# Editing an antibody against a ferric uptake regulator

The target, a ferric uptake regulator family protein: MKNCDNIQELSDFLMKHNIKPSFQRIKILQRLGSKKDHPTVNQIYTDLVEQIPSLSKTTVYNTLNLFIKEGVARSINADTSESRYDLITSSHGHFLCNKCGNIYDFDITDNINFDFLSKQGNEITSLDITIRGICKNCTDKK

The starting binder, an antibody Fv: VH: QVQLVQSGAEVKKPGASVKVSCKASGYTFTGYNMHWVRQAPGQGLEWMGYIDPEDGKTKYNEKFKGKATMTSDTSASTAYMELSSLRSDDTAVYYCARYDDSSDDDDVYWGQGTTVTVSS VL: DIVMTQSPSTLSASVGDRVTITCKASQSLDVFAAWYQQKPGKAPKLLISDLGYLASGVPSRFSGSGSGTEFTLTISSLQPDDFATYFCQQLTLSPITFGQGTKLEIK

In silico complex, binder last:
Amino acid sequence: MKNCDNIQELSDFLMKHNIKPSFQRIKILQRLGSKKDHPTVNQIYTDLVEQIPSLSKTTVYNTLNLFIKEGVARSINADTSESRYDLITSSHGHFLCNKCGNIYDFDITDNINFDFLSKQGNEITSLDITIRGICKNCTDKK
Amino acid sequence: QVQLVQSGAEVKKPGASVKVSCKASGYTFTGYNMHWVRQAPGQGLEWMGYIDPEDGKTKYNEKFKGKATMTSDTSASTAYMELSSLRSDDTAVYYCARYDDSSDDDDVYWGQGTTVTVSS
Amino acid sequence: DIVMTQSPSTLSASVGDRVTITCKASQSLDVFAAWYQQKPGKAPKLLISDLGYLASGVPSRFSGSGSGTEFTLTISSLQPDDFATYFCQQLTLSPITFGQGTKLEIK
């Protein structure tokens, strides 16, 4: 997925992942890819409903669950009452600050591997890494 | 199965009001917006707006602001659309509709329509 | 508001004919127009989605095409059940707008 503004490219991406494109599905995908802000269902709905009058919160929820099922998106389990969502693009992890609740992306380097699981006869289908701690901004206020 | 059942036909005089109901079944009523669409005799379809039954928020097509009022009753799984200060050009069939995104079919569920006739 | 203009307003055809209905948007759309069929006294029925896909249960003789500002519904071989009124719709911008309709009549 190289161009989040290209409707045909987004449609082809969904088809590649066994998801029948719809305008609502394309716009939700575009919204996830346009910002690295880890949105909730309500944030996605609020951002899109002015442009797409046919959108409902249930549509957003069902679309995100379909995206997770087909390996397009993942949920981020924060200690809040609402799930947050992210695209599965490249191998990266999330650092969650226990003090401020901010979520920071980090890259998973090639120096870290999980080949021991494959050697045990397992098939790795996804990798989700969340690290919890206290961010630099909150550490400076000790 | 999703069903939308609307109230029966209405005949009104100019200046009156009318309230059309749309009873939903077969799905979680608060999970989907309810849209209203009108069709004047021999004419095309006009989108009027929607209500979100979860919190009661509405969005109106500007053409129908002040004419239409959309409400809902979650305990009865029923949406309502009220037209005020009726004129003869409010004569039309009024539909409720809900979009389907729970399947791959890209469909829309429609009520059967309610005919409102305004005559002097 | 995006104005959707259909042509022709009325179309007469025979069973077995190939027919086309055109819909022009006043602005370029990001996707296709959606298409509905409506029979007298009935609610509209979605035929073609705004991505050009057939709705559930719609025969393959129906197809949608076009881009930008001009969109076409094609029925490749008319059947008796196809005589109805057809509407295009855009969902790209609020408010949702429809074409004025094309009545397809038996010749």

The site has two parts. One, from K20 to I26 of the target, offers nonpolar P21, F23 and I26 to the light chain and positive K20 and R25 to CDR-H3. The other, from Y45 to T59, mostly faces the heavy chain and includes a loop around P53, several hydroxyl groups and positive K57.

Numbering is sequential along each chain. All structures and outcomes here are computed predictions, with no binding measured. Each mutant is made from and compared with the incumbent, the best design so far, and its edits carry forward only if it takes that place.

## Light-chain S94Y

Should you expect light-chain S94Y to boost binding? No, expect a steep decline. In the incumbent, this CDR-L3 serine rests against target P53. The mutant cannot be placed reliably on the target, perhaps because a tyrosine ring needs more room than this spot offers.

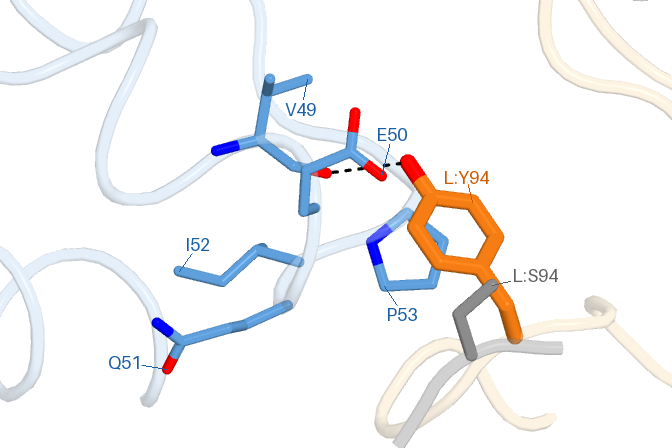
Light-chain S94Y near target V49 to P53, with the old side chain gray, the new one orange and target residues blue. Each close-up shows one of several predicted models, with close polar atoms joined by dashes; a bond that most other predictions lack is treated as absent in the text.

## Heavy-chain H35N + light-chain Y53I

Would heavy-chain H35N + light-chain Y53I compromise the binder's hold? Yes, severely, by the prediction. The histidine hydrogen-bonds to the backbone of target P53, while the tyrosine lies against target K20 and P21. Shorter side chains may fail to reach these partners, but the mutant has no dependable pose and neither edit can be singled out.

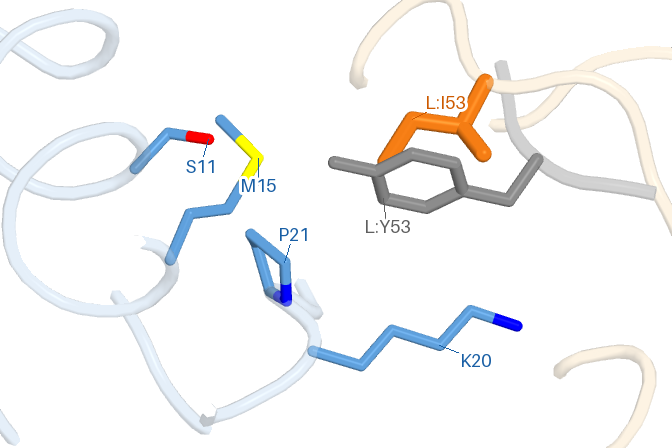
Light-chain Y53I with target S11, M15, K20 and P21.

## Heavy-chain Y32N

With heavy-chain Y32N, would you predict a stronger or weaker binder? Weaker. The CDR-H1 tyrosine leans on target S56 and T58. Asparagine offers less surface, which may account for the loss, although the modelled complex is too uncertain to show what it does instead.

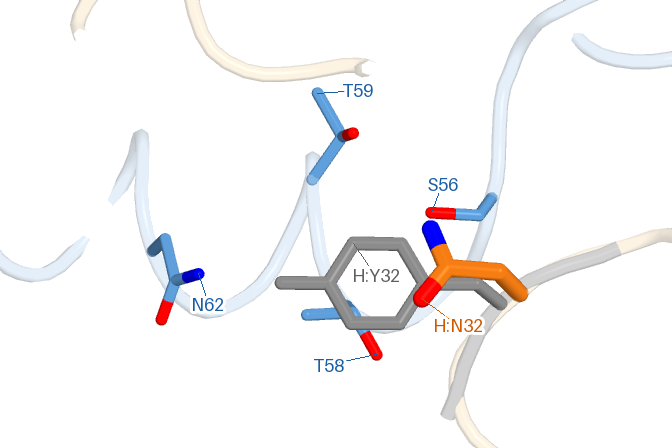
Heavy-chain Y32N with target S56, T58, T59 and N62.

## Light-chain T92S

Does light-chain T92S enhance predicted binding? No, it is about the same, and the incumbent stays. The CDR-L3 threonine only grazes target F23 and Q51, and serine keeps a faint touch on Q51. The missing methyl group seems to matter little in this setting.

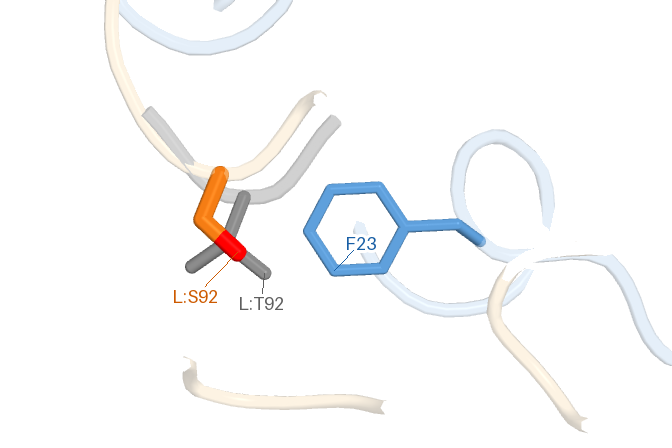
Light-chain T92S beside target F23.

## Heavy-chain N33T

Should you expect a boost from heavy-chain N33T? No, expect a large drop. This CDR-H1 asparagine hydrogen-bonds to target Y45 and the backbone of target L55. An amide can donate and accept through separate atoms, an arrangement the shorter, branched threonine probably cannot copy. No trustworthy pose emerges for the mutant.

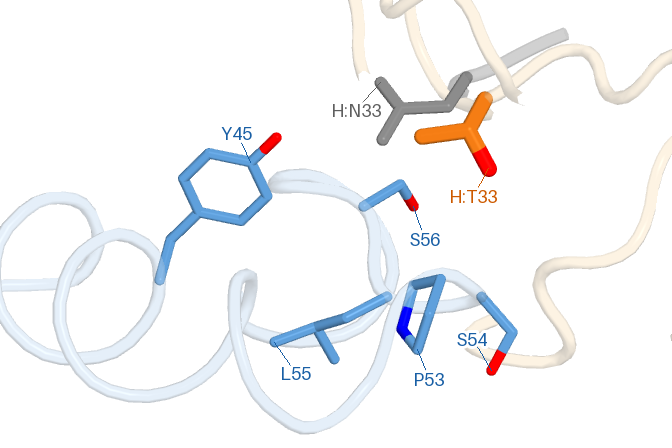
Heavy-chain N33T, overlaid on the incumbent's pose, with target Y45 and P53 to S56.

## Heavy-chain N33W + light-chain V31L

Would heavy-chain N33W + light-chain V31L loosen the hold? Yes, a much looser hold is predicted, with no clear placement on the target. Tryptophan replaces the amide that bonds to target Y45 and L55 with a bulky ring, while leucine enlarges a side chain touching target F23. The previous mutant makes heavy-chain 33 a plausible cause, but the effects are not separated.

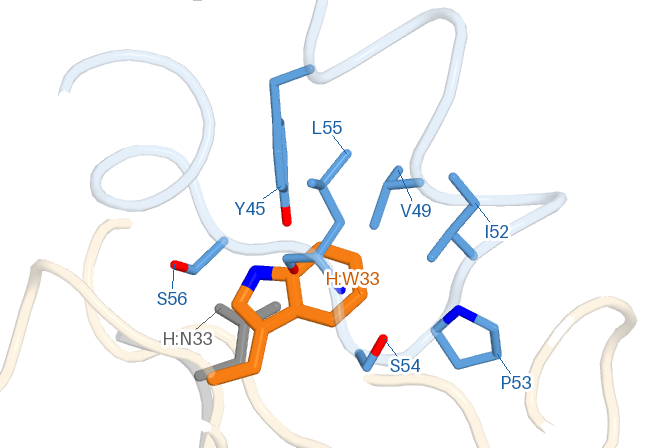
Heavy-chain N33W, overlaid on the incumbent's pose, with target Y45, V49 and I52 to S56.

## Heavy-chain Y32D + light-chain L51V

Would you call heavy-chain Y32D + light-chain L51V stronger or weaker? Neither: predicted binding is comparable, so the pair is not kept. Where tyrosine simply rests on target S56 and T58, aspartate hydrogen-bonds to both. Valine, however, loses leucine's contact with target P21, S22 and I26.

Elsewhere, heavy-chain D52 gains a hydrogen bond to target Y45, and light-chain F32 meets target I7 and F23 as light-chain V31 leaves F23. Gains and losses may cancel.

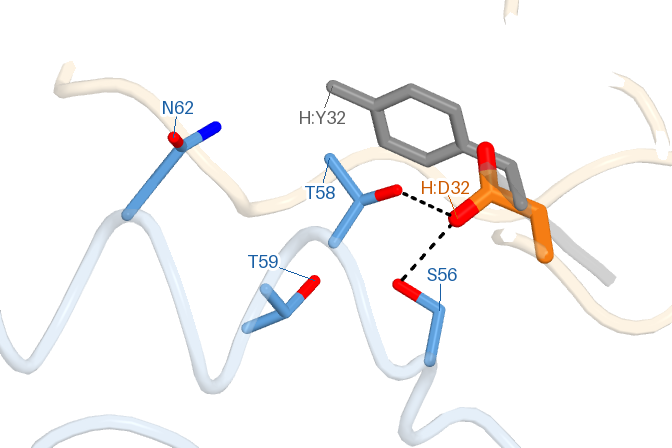
Heavy-chain Y32D with target S56, T58, T59 and N62.

## Light-chain L93S

Does light-chain L93S enhance predicted binding? Yes, and this mutant becomes the incumbent. The CDR-L3 leucine only brushes target Q51, and serine brushes Q51 and P53. Farther off, the backbone of heavy-chain N33 gains a hydrogen bond to target S56. The local contacts explain little, though a smaller, polar residue may let the antibody settle better.

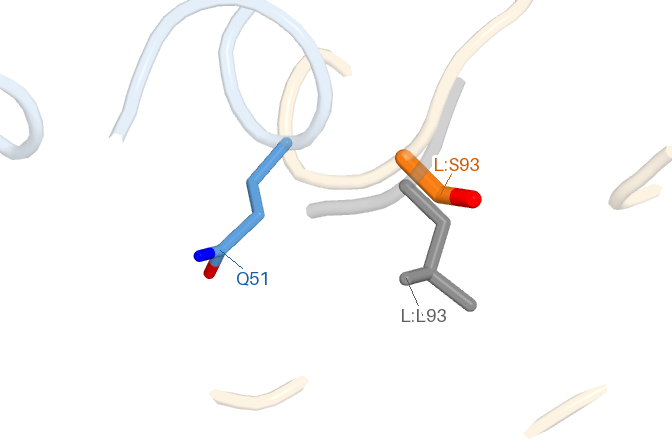
Light-chain L93S beside target Q51.

## Heavy-chain Y50Q

Should you expect heavy-chain Y50Q to boost binding? No, expect a sharp decline. The CDR-H2 ring covers target V49 and P53, both nonpolar. Flexible, polar glutamine is probably a poor substitute for that flat surface, and the mutant's position on the target is unresolved.

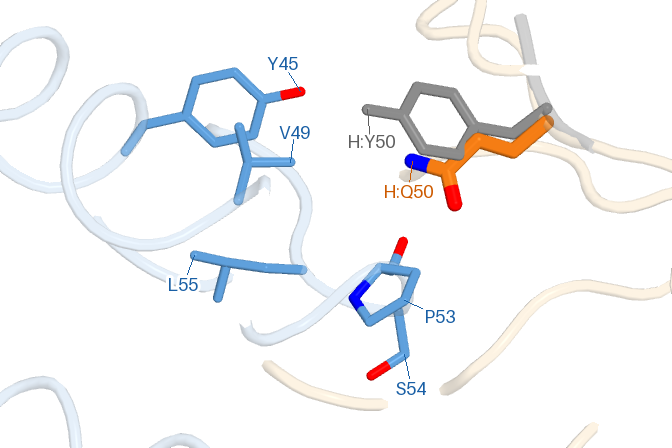
Heavy-chain Y50Q, overlaid on the incumbent's pose, with target Y45, V49 and P53 to L55.

## Heavy-chain Y32H

Would heavy-chain Y32H compromise the hold? Yes, it is predicted to. Histidine keeps tyrosine's contact with target S56 and T58 and adds a hydrogen bond to S56, but the backbone of heavy-chain N33 loses its own bond to that serine. A new hydrogen bond need not be a net gain.

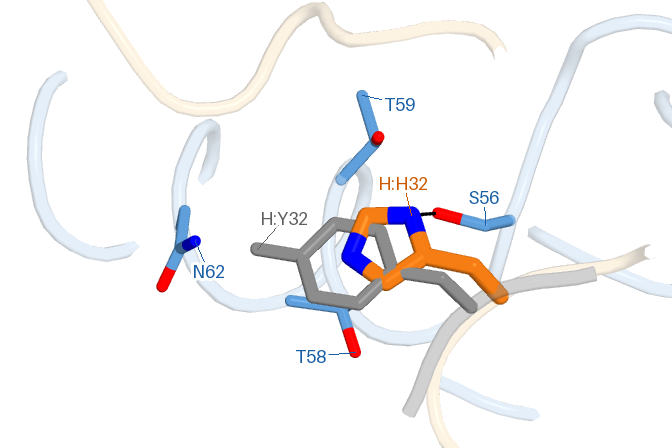
Heavy-chain Y32H with target S56, T58, T59 and N62.

## Heavy-chain D52Y

With heavy-chain D52Y, would you predict a stronger or weaker binder? Far weaker. In the incumbent, this CDR-H2 aspartate forms a salt bridge with target K57. Tyrosine removes the charge and adds bulk, and either could explain why no convincing complex is modelled.

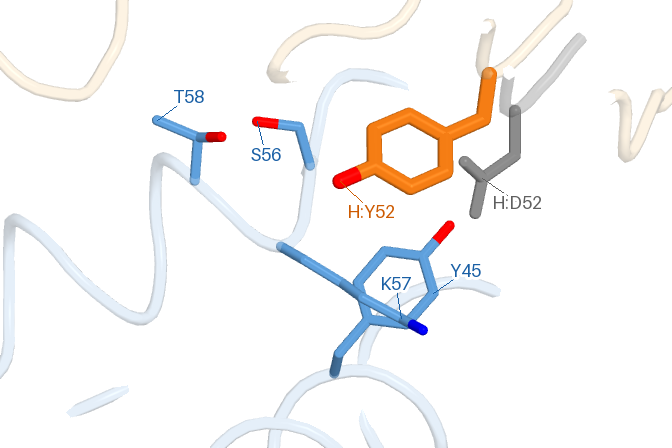
Heavy-chain D52Y with target Y45, S56, K57 and T58.

## Light-chain Y53V + S94T

Does light-chain Y53V + S94T enhance predicted binding? No, it reduces it. Valine keeps tyrosine's contact with target K20 but misses P21. Threonine, like serine, skims target E50 and P53, though no longer Q51. Heavy-chain W47 also leaves target P53, while heavy-chain D101 gains a hydrogen bond to target Q24. Reduced cover of the prolines may outweigh that bond, but neither edit is isolated.

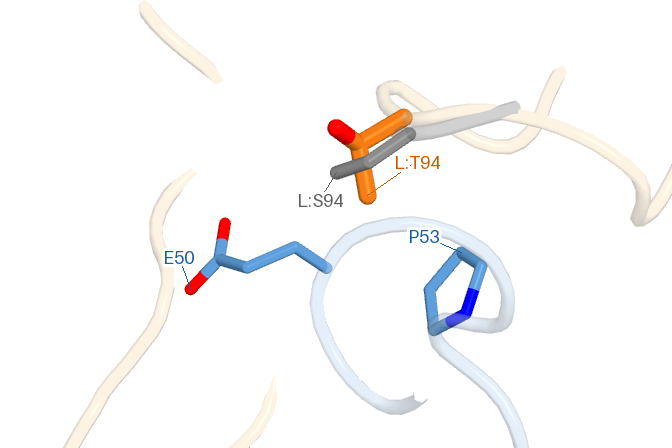
Light-chain S94T with target E50 and P53.

## Light-chain S94H

Should you expect a boost from light-chain S94H? No, expect a decline. Serine lightly touches target E50, Q51 and P53, and histidine only E50 and P53. Heavy-chain N33 loses its backbone bond to target S56, and heavy-chain D55 its salt bridge with target K57. As with tyrosine here, extra bulk may disturb the wider fit.

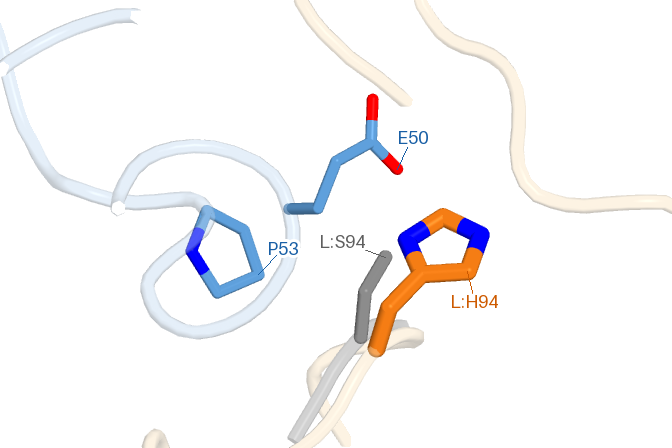
Light-chain S94H with target E50 and P53.

## Light-chain L51F

Would light-chain L51F compromise the hold? Unlikely: it is predicted to tighten, and the edit joins light-chain L93S in the incumbent. Phenylalanine keeps leucine's contacts with target P21, S22 and I26 and reaches F23 too, suggesting that a broad ring suits this largely nonpolar patch.

Light-chain D30 also meets target F23, and light-chain Y53 hydrogen-bonds to the backbone of target P21, although heavy-chain W47 and Y50 slip off target P53.

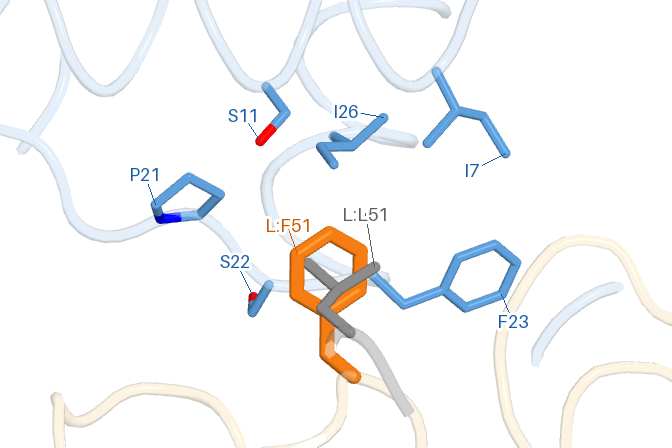
Light-chain L51F with target I7, S11, P21, S22, F23 and I26.

## Light-chain Y53G + T92V

Would you call light-chain Y53G + T92V stronger or weaker? Weaker, as modelled. Glycine gives up tyrosine's contact with target K20 and P21, including the hydrogen bond. Valine sits against target F23, as threonine now does.

Light-chain D30 and F51 both leave target F23, with F51 reaching target S11, and heavy-chain W47 and Y50 return to target P53. The missing ring seems the likelier cause, though it is not tested alone.

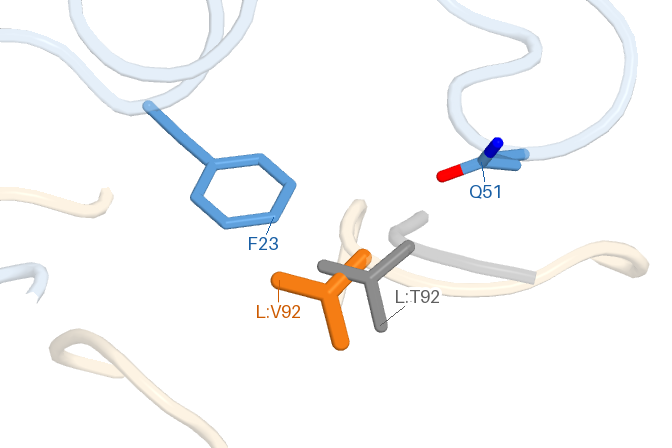
Light-chain T92V with target F23 and Q51.

## Heavy-chain S102G + D106K

Does heavy-chain S102G + D106K enhance predicted binding? Yes, and both CDR-H3 edits enter the incumbent. Serine only grazes target N62, whereas glycine's backbone hydrogen-bonds to target R25. Aspartate has no stable target partner, and lysine just reaches target S22 and Q24.

The backbones of heavy-chain D100 and D101 gain bonds to target T59 and N62 respectively, while that of heavy-chain D104 loses its bond to target K20. Glycine's flexibility may reshape the loop, and lysine may ease repulsion among its aspartates; the credit belongs to the pair.

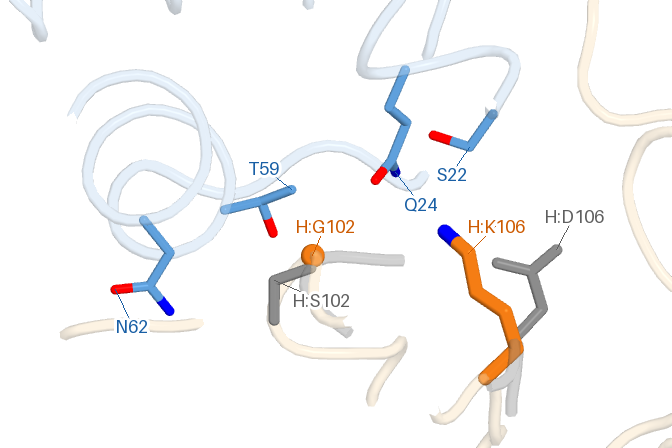
Heavy-chain S102G + D106K with target S22, Q24, T59 and N62.

## Heavy-chain Y32S + light-chain Y53W

Should you expect heavy-chain Y32S + light-chain Y53W to boost binding? No, expect a decline. Serine scarcely reaches target S56 and T58, where tyrosine rests, and heavy-chain N33 loses its backbone bond to S56. Tryptophan retains contact with target K20 and the bond to P21's backbone, but no longer lies against that proline. Either edit could contribute.

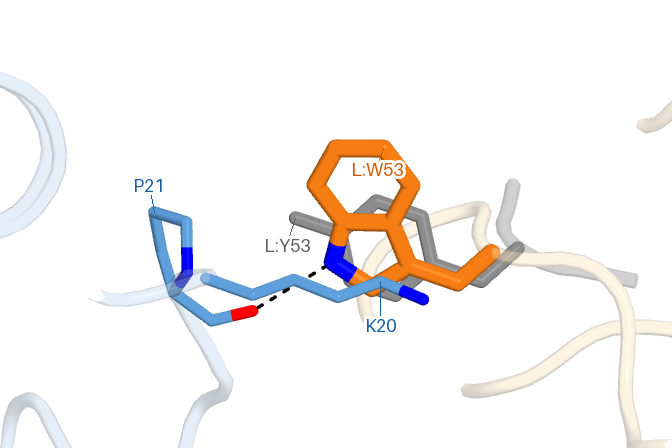
Light-chain Y53W with target K20 and P21.

## What this target wants from a binder

The best design carries light-chain L51F + L93S and heavy-chain S102G + D106K. It is predicted to bind far better than the start, with a confidently modelled interface.

Its sequence: VH: QVQLVQSGAEVKKPGASVKVSCKASGYTFTGYNMHWVRQAPGQGLEWMGYIDPEDGKTKYNEKFKGKATMTSDTSASTAYMELSSLRSDDTAVYYCARYDDGSDDKDVYWGQGTTVTVSS VL: DIVMTQSPSTLSASVGDRVTITCKASQSLDVFAAWYQQKPGKAPKLLISDFGYLASGVPSRFSGSGSGTEFTLTISSLQPDDFATYFCQQLTSSPITFGQGTKLEIK

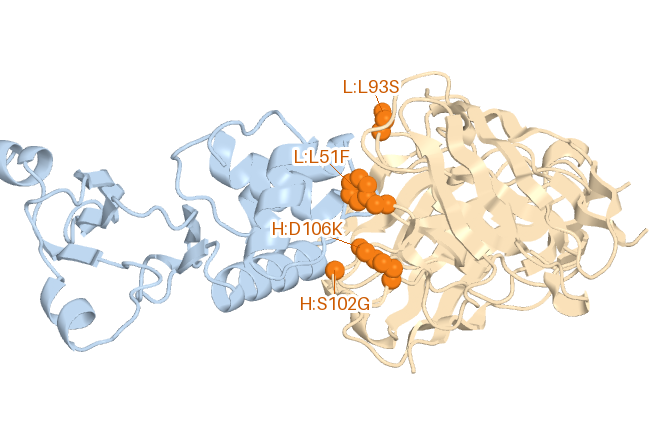
The final complex, with the target pale blue, the binder pale orange and side chains that differ from the start as orange spheres.

On the heavy chain, the predictions favor an amide at 33 for target Y45 and L55, an aromatic ring at 50 against target V49, and acidic residues at 52 and 54 for target K57. Tyrosine remains the choice at 32, matched only by aspartate within a pair of edits. In CDR-H3, they favor G102 together with K106, with the loop's backbone bonding to target R25, T59 and N62 and its D104 forming a salt bridge with R25.

On the light chain, they favor phenylalanine at 51 and tyrosine at 53 around target P21, and small serines at 93 and 94. They argue against adding bulk at light-chain 94, trimming the interface tyrosines, or replacing the polar side chains of heavy-chain N33 and D52.